User: An exposed phenylalanine, the only one at this site, sits on a loop just ahead of a helix in the anti-sigma factor antagonist from Mycobacteriales. I have a nanobody designed against that surface.

Target: MTADESGLGPQHFDVIVEWRDQDVVLSVSGELDLVTAPDLSESVALVLEKSPSAVVIDLSDVGFLASAGMSLLASTHQQLGGTAGFAVVADGPATGRPLTLVGLDEVFGIYATVDEALVAIHAGRS

Starting nanobody: QVQLVESGGSLVQPGGSLRLSCAASGRTFILLAIGWFRQAPGKEREFVAAIEIANDATNYADSAKGRFTLSRDNTKNTVYLQMNSLKPDDTAVYYCAAHVIEREPKGVIPYYYWGQGTQVTVSS

Predicted starting complex, target first:
């Protein structure tokens, strides 16, 4: 892979889907912005077709989170409308801090790990 | 509902400077990004500059780089566009635009809002 010598090489973005029984975890890596949010949106649409009990979006490997990504997270929460549990895994300055600064921590649950997110979702549903 | 109020548009001579401001106000909203577009007569609206609120990342169109500077006052949800070295080609109506999430009784909904515009005229 050859990139521009200015240091503006290709962004590596990926979404890995893992089912845990009826719960789904979407693990995102790279930068989540206007260019890449559509790829995550497509993955979300595909998993929602299977009516999961919980959806966790794991941003642990995301190095940059822009407003387009934040908007997608809010829209996903709204689309679920309580029909499934929803949480975001975000810890540290690239993801957790931006989400808290804009106030999205008051909209959906934000946790440091996937296990914490799933525990919280299932405790609220039991 | 969010309201965007622009101000600062004026007539200036080439080489002059202007500072535009845009204030976002309204009930219970989350501001994600705010910026500026412009439209000259007979031309399409074009992007000028924007700032992401959460991380202060700024983007400038090529026509603005080096001459225009975005800044903001996060205590007032206000952004400023400092425009220096103005040219006749900068003559346009400048629109503020904001990407927000509104908290409504039935959920949170993303919206894009536009101001009414402020006229900038650079006349030789």
């Amino acid at each position: 892979m050859t990139a521009d010598e200015s240091g503006l090489g290709p962004q590596h973005f990926d979404v890995i889907v893992e089912w845990r029984d009826q719960d789904v975890v979407l693990s995102v890596s790279g930068e989540l912005d206007l260019v890449t949010a559509p790829d995550l949106s497509e993955s979300v649409a595909l998993v929602l077709e299977k009516s999961p009990s919980a959806v966790v979006i794991d941003l642990s490997d995301v190095g940059f989170l822009a407003s387009a990504g934040m908007s997608l997270l809010a829209s996903t929460h709204q689309q679920l409308g309580g029909t499934a549990g929803f949480a975001v895994v975000a810890d540290g300055p690239a993801t957790g801090r931006p989400l808290t600064l804009v106030g999205l921590d008051e909209v959906f649950g934000i946790y440091a790990t996937v296990d914490e997110a799933l525990v919280a979702i299932h405790a609220g549903r039991s | 509902q969010v309201q965007l109020v622009e101000s600062g548009g004026s007539l200036v001579q080439p080489g002059g400077s202007l500072r535009l401001s845009c204030a976002a106000s309204g009930r219970t909203f989350i501001l994600l990004a705010i910026g500026w577009f412009r439209q000259a007569p007979g031309k399409e609206r074009e992007f000028v500059a924007a700032i992401e609120i959460a991380n202060d990342a700024t983007n400038y169109a090529d026509s603005a780089k080096g001459r225009f500077t975005l800044s903001r006052d996060n205590t007032k949800n206000t952004v400023y566009l400092q425009m220096n070295s103005l040219k006749p080609d900068d003559t346009a109506v400048y629109y503020c635009a904001a990407h927000v999430i509104e908290r409504e009784p039935k959920g949170v909904i993303p919206y894009y809002y536009w101001g009414q515009g402020t006229q900038v005229t650079v006349s030789s």

How should I read the comparisons?

Model: Structures and outcomes are all computed, so each statement about binding reflects a predicted interface and no measurement. Numbering runs sequentially along each chain, without an antibody scheme. Each candidate is built on and compared with the incumbent, the best design so far.

User: What does L32T in the nanobody's CDR1 do?

Model: L32 rests against the target's S67, M70, S71 and V102. Predicted binding is sharply reduced, and the model cannot place the candidate reliably. Threonine is shorter and more polar, so it probably fails to fill this largely greasy hollow.

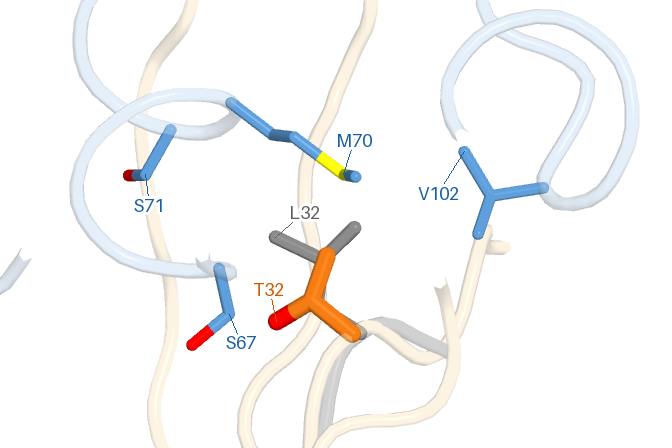
L32T, laid onto the incumbent's pose, by the target's S67, M70, S71 and V102, with the old side chain gray, the new one orange and the target blue. Dashes in these pictures mark polar contacts in a single prediction; only those that persist from model to model count as bonds in the text.

User: And A54M in CDR2?

Model: A54 touches the target's M70 and P98. This candidate is a much poorer predicted binder. No trustworthy pose emerges, and a likely reason is that methionine needs more room than the spot offers.

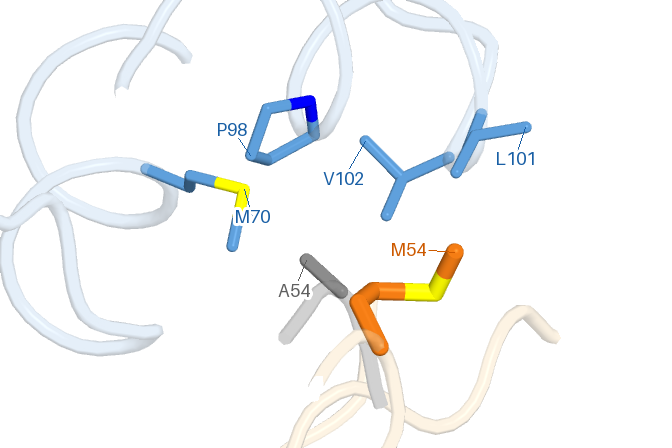
A54M beside the target's M70, P98, L101 and V102.

User: What about Y111A in CDR3?

Model: Y111 has no lasting contact with the target. The substitution is predicted to be helpful, and the candidate becomes the incumbent. The alanine makes no steady contact either, but the binder's V108 gains the target's A74 while its I101 loses the target's L104. CDR3 may settle differently, though the contacts don't explain the gain.

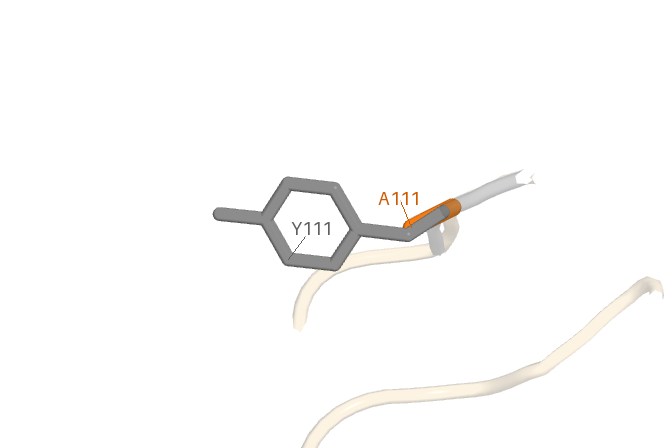
Y111A, with no target residue close enough to be drawn.

User: How does I30L with L31E fare?

Model: In CDR1, I30 lies against the target's V102 and L104, and L31 grazes V102. The modelled interaction gets far weaker, with no dependable pose. A charge beside this hydrophobic patch could be costly, as could the altered branching at position 30, and the pair doesn't separate the two.

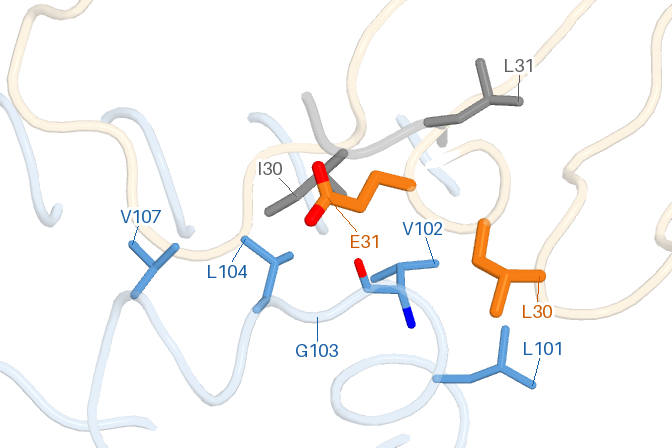
I30L and L31E, laid onto the incumbent's pose, near the target's L101, V102, G103, L104 and V107.

User: What happens with R103A?

Model: R103, in CDR3, forms a salt bridge with the target's E106. The substitution is predicted to diminish binding. Alanine keeps no steady contact, and elsewhere the binder's A57 leaves the target's F64 and its H99 stops pressing against S67. Losing the charge, the long side chain or both may be responsible.

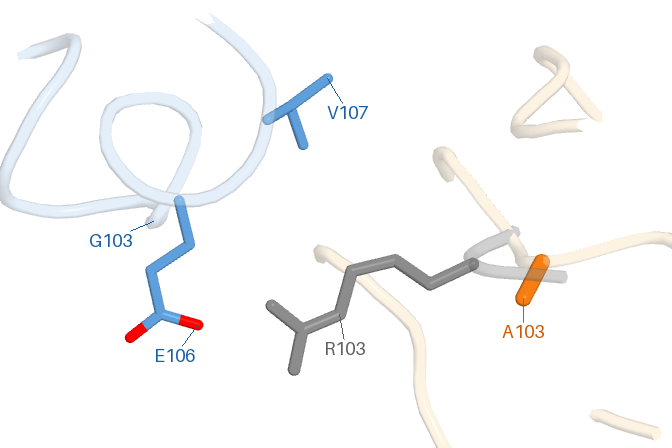
R103A near the target's G103, E106 and V107.

User: And I34V together with G107K?

Model: I34 in CDR1 has no steady target contact, and G107 in CDR3 only brushes the target's Q78. Predicted binding is essentially unchanged, so the incumbent stays. The valine remains out of contact, and the lysine leans on Q78. The binder's I101 also regains the target's L104, and its R103 meets the target's V107. These additions around the rim apparently bring little net benefit.

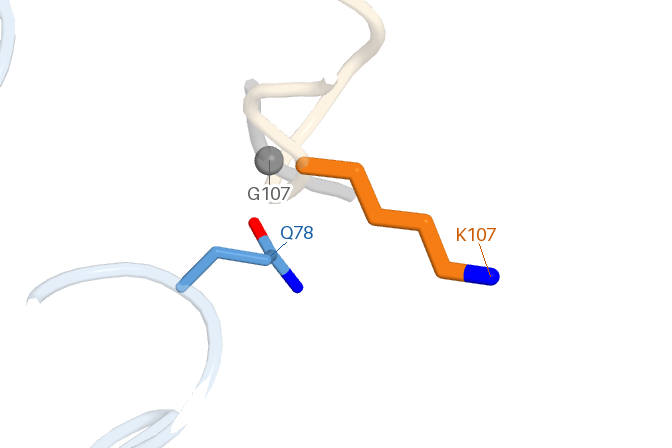
G107K next to the target's Q78.

User: What do I53L and V108L do?

Model: I53 in CDR2 skims the target's L101. V108 in CDR3 sits against the target's A74 and V107, and its backbone hydrogen-bonds to Q78. The pair is predicted to be harmful. L53 has no steady contact, while L108 keeps Q78 and V107 but loses A74. The binder's N55 gains a hydrogen bond to the target's L65 backbone, and its I101 reaches L104. Leucine may fit less neatly at either position.

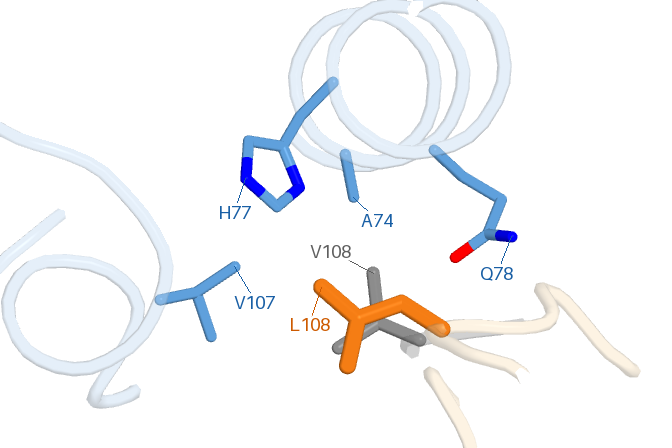
V108L among the target's A74, H77, Q78 and V107.

User: What if V108L is paired with P105E?

Model: P105 in CDR3 has no steady target contact, and V108 starts with the same partners as before. The result is a poorer predicted binder. E105 stays out of contact, and L108 retains only the target's V107. Both leucine candidates lose A74, which suggests that compact valine suits this spot, although neither isolates the substitution. Removing proline might also loosen the loop.

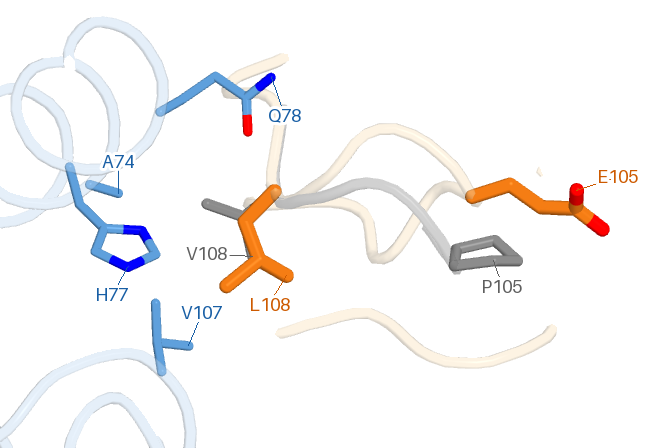
V108L and P105E, with the target's A74, H77, Q78 and V107.

User: How about N55D in CDR2?

Model: N55 lies against F64, the target's exposed phenylalanine. The modelled interaction gets weaker. Aspartate only grazes the ring, the binder's A57 loses it, and E52 loses the target's A66. A negative charge is probably a worse neighbour for an aromatic face than a neutral amide, and it may repel the binder's own E52.

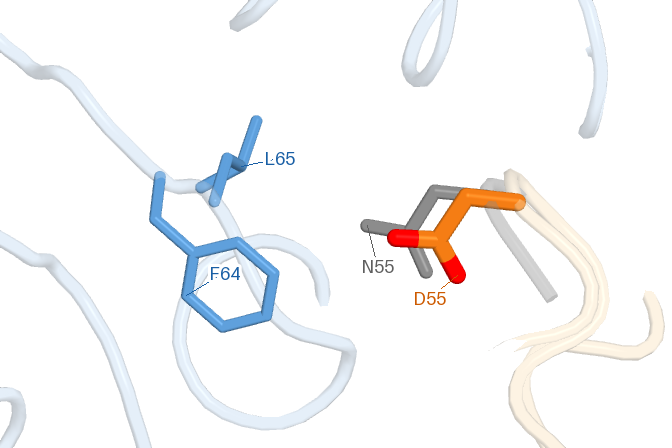
N55D beside the target's F64 and L65.

User: What does A54W do?

Model: In the incumbent, A54 touches the target's P98. Tryptophan is predicted to be very harmful, leaving the model without a credible pose. As with methionine, the likely problem is bulk where CDR2 comes close to the target.

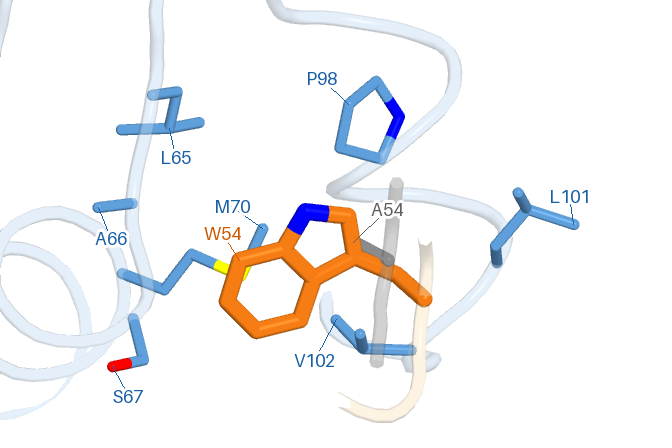
A54W with the target's L65, A66, S67, M70, P98, L101 and V102.

User: And A54G?

Model: This removes the methyl group that touches the target's P98. Predicted binding is improved, and this candidate takes over as incumbent, carrying Y111A with it. Glycine lightly touches the target's P98, L101 and V102, while the binder's N55 loses F64, so that particular contact seems dispensable. All the substitutions at position 54 fit a shortage of space, though glycine's backbone freedom may also help.

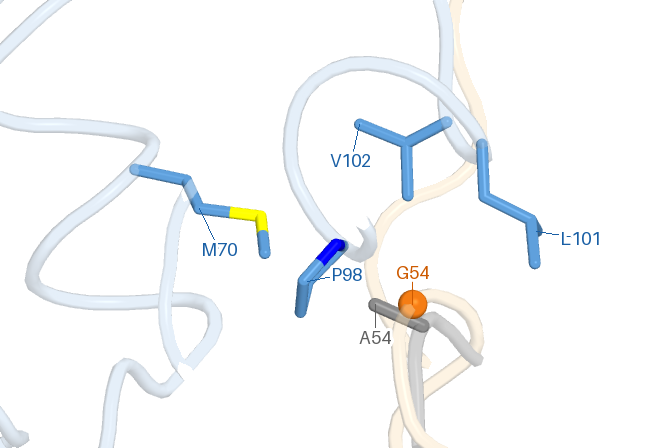
A54G by the target's M70, P98, L101 and V102.

User: What about L32E with I53P?

Model: L32 still fills the hollow formed by the target's S67, M70, S71 and V102, and I53 now rests on V102. Together the substitutions are predicted to diminish binding greatly, and no reliable pose is found. Burying a carboxylate is generally expensive, and proline could distort CDR2, so either might be enough.

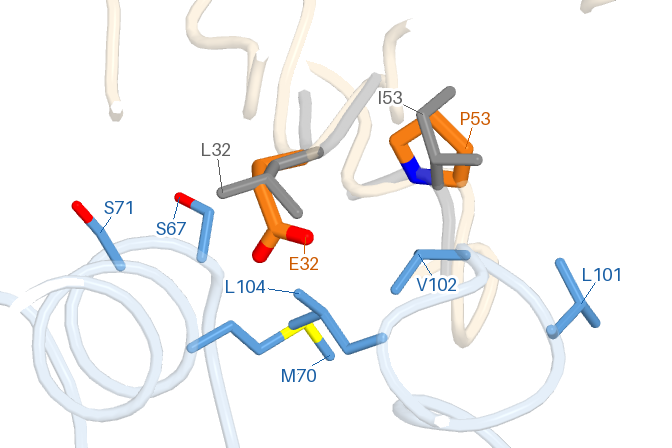
L32E and I53P, laid onto the incumbent's pose, near the target's S67, M70, S71, L101, V102 and L104.

User: How does I101V in CDR3 compare?

Model: The binder's I101 contacts the target's S71 and A74. The substitution is predicted to be harmless but no real gain, so it is not carried forward. Valine keeps A74, and the binder's P110 picks up S71, which may make up for the missing methyl group.

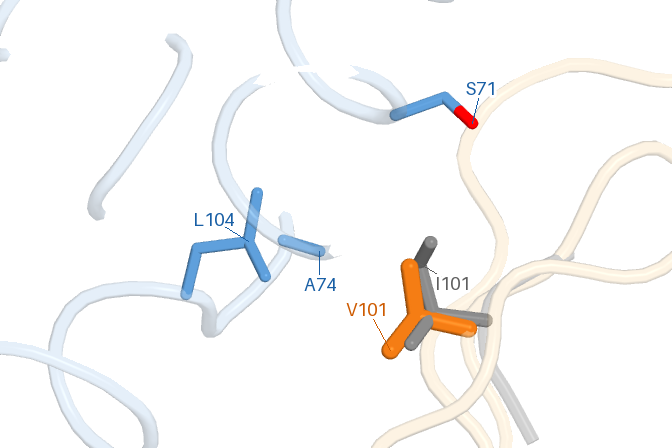
I101V near the target's S71, A74 and L104.

User: And H99L with G107T?

Model: In CDR3, H99 sits against the target's S67 and hydrogen-bonds to it, while G107 just brushes Q78. This is a far poorer predicted binder, and its placement is uncertain. Leucine cannot hydrogen-bond to the serine, which makes it the likelier cause, especially as position 107 accepts lysine in another candidate. Still, branched threonine could strain the loop.

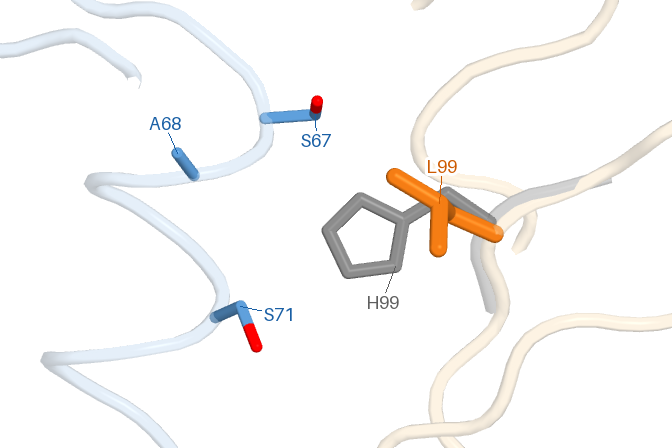
H99L, laid onto the incumbent's pose, by the target's S67, A68 and S71.

User: What do R103L and I109T do?

Model: R103 has its salt bridge to the target's E106, and I109, also in CDR3, has no steady target contact. The pair is predicted to boost binding and becomes the incumbent. Leucine gives up the salt bridge and just grazes the target's V107, while threonine stays out of contact. The contacts don't explain the gain, and neither substitution can be credited alone. Given the alanine result, side-chain size at position 103 may matter more than charge, though the surrounding sequence differs too.

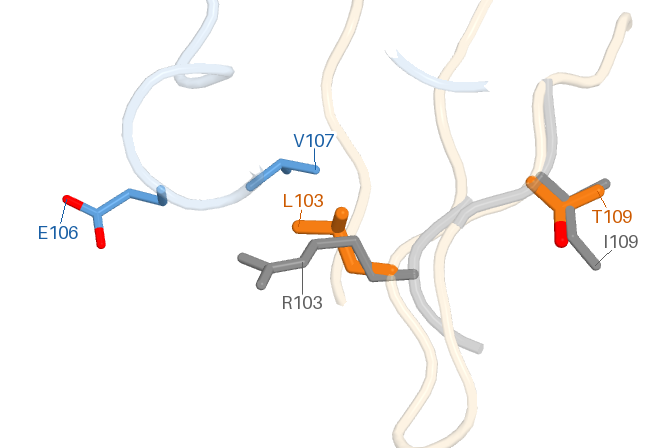
R103L and I109T, with the target's E106 and V107.

User: Which design comes out best overall?

Model: The one carrying A54G, R103L, I109T and Y111A. It is a far better predicted binder than the starting nanobody, and its interface is modelled with confidence.

Its sequence: QVQLVESGGSLVQPGGSLRLSCAASGRTFILLAIGWFRQAPGKEREFVAAIEIGNDATNYADSAKGRFTLSRDNTKNTVYLQMNSLKPDDTAVYYCAAHVIELEPKGVTPAYYWGQGTQVTVSS

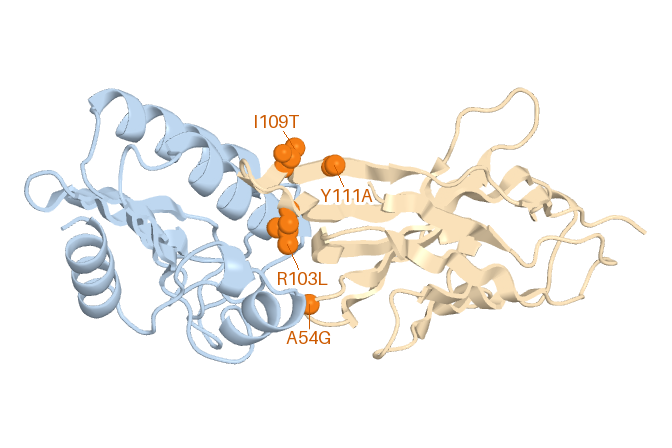
The whole final complex, with the target pale blue, the binder pale orange and the side chains that differ from the start as orange spheres.

User: So what does this target want from a binder?

Model: The predictions favor a hydrophobic centre with well-placed polar partners beside it. On the binder, L32 fills the hollow by the target's M70 and V102, I30 covers V102 and L104, and I53 adds to the cover on V102. E52 and H99 hydrogen-bond to the target's S67, with H99 also reaching S71, so those positions appear to need polar side chains.

At one edge, the binder's A57 meets the target's F64. At the other, compact branched residues suit the target's A74: isoleucine or valine at binder position 101, and valine at 108, which also touches the target's V107 and hydrogen-bonds through its backbone to Q78.

The predictions also favor glycine at binder position 54, and they do not require a salt bridge to the target's E106. They argue against bulk at 54, a small polar residue at 32, aspartate at 55 and alanine at 103. Less certainly, because those substitutions come in pairs, they argue against acidic residues at 31 or 32 and leucine at 99 or 108.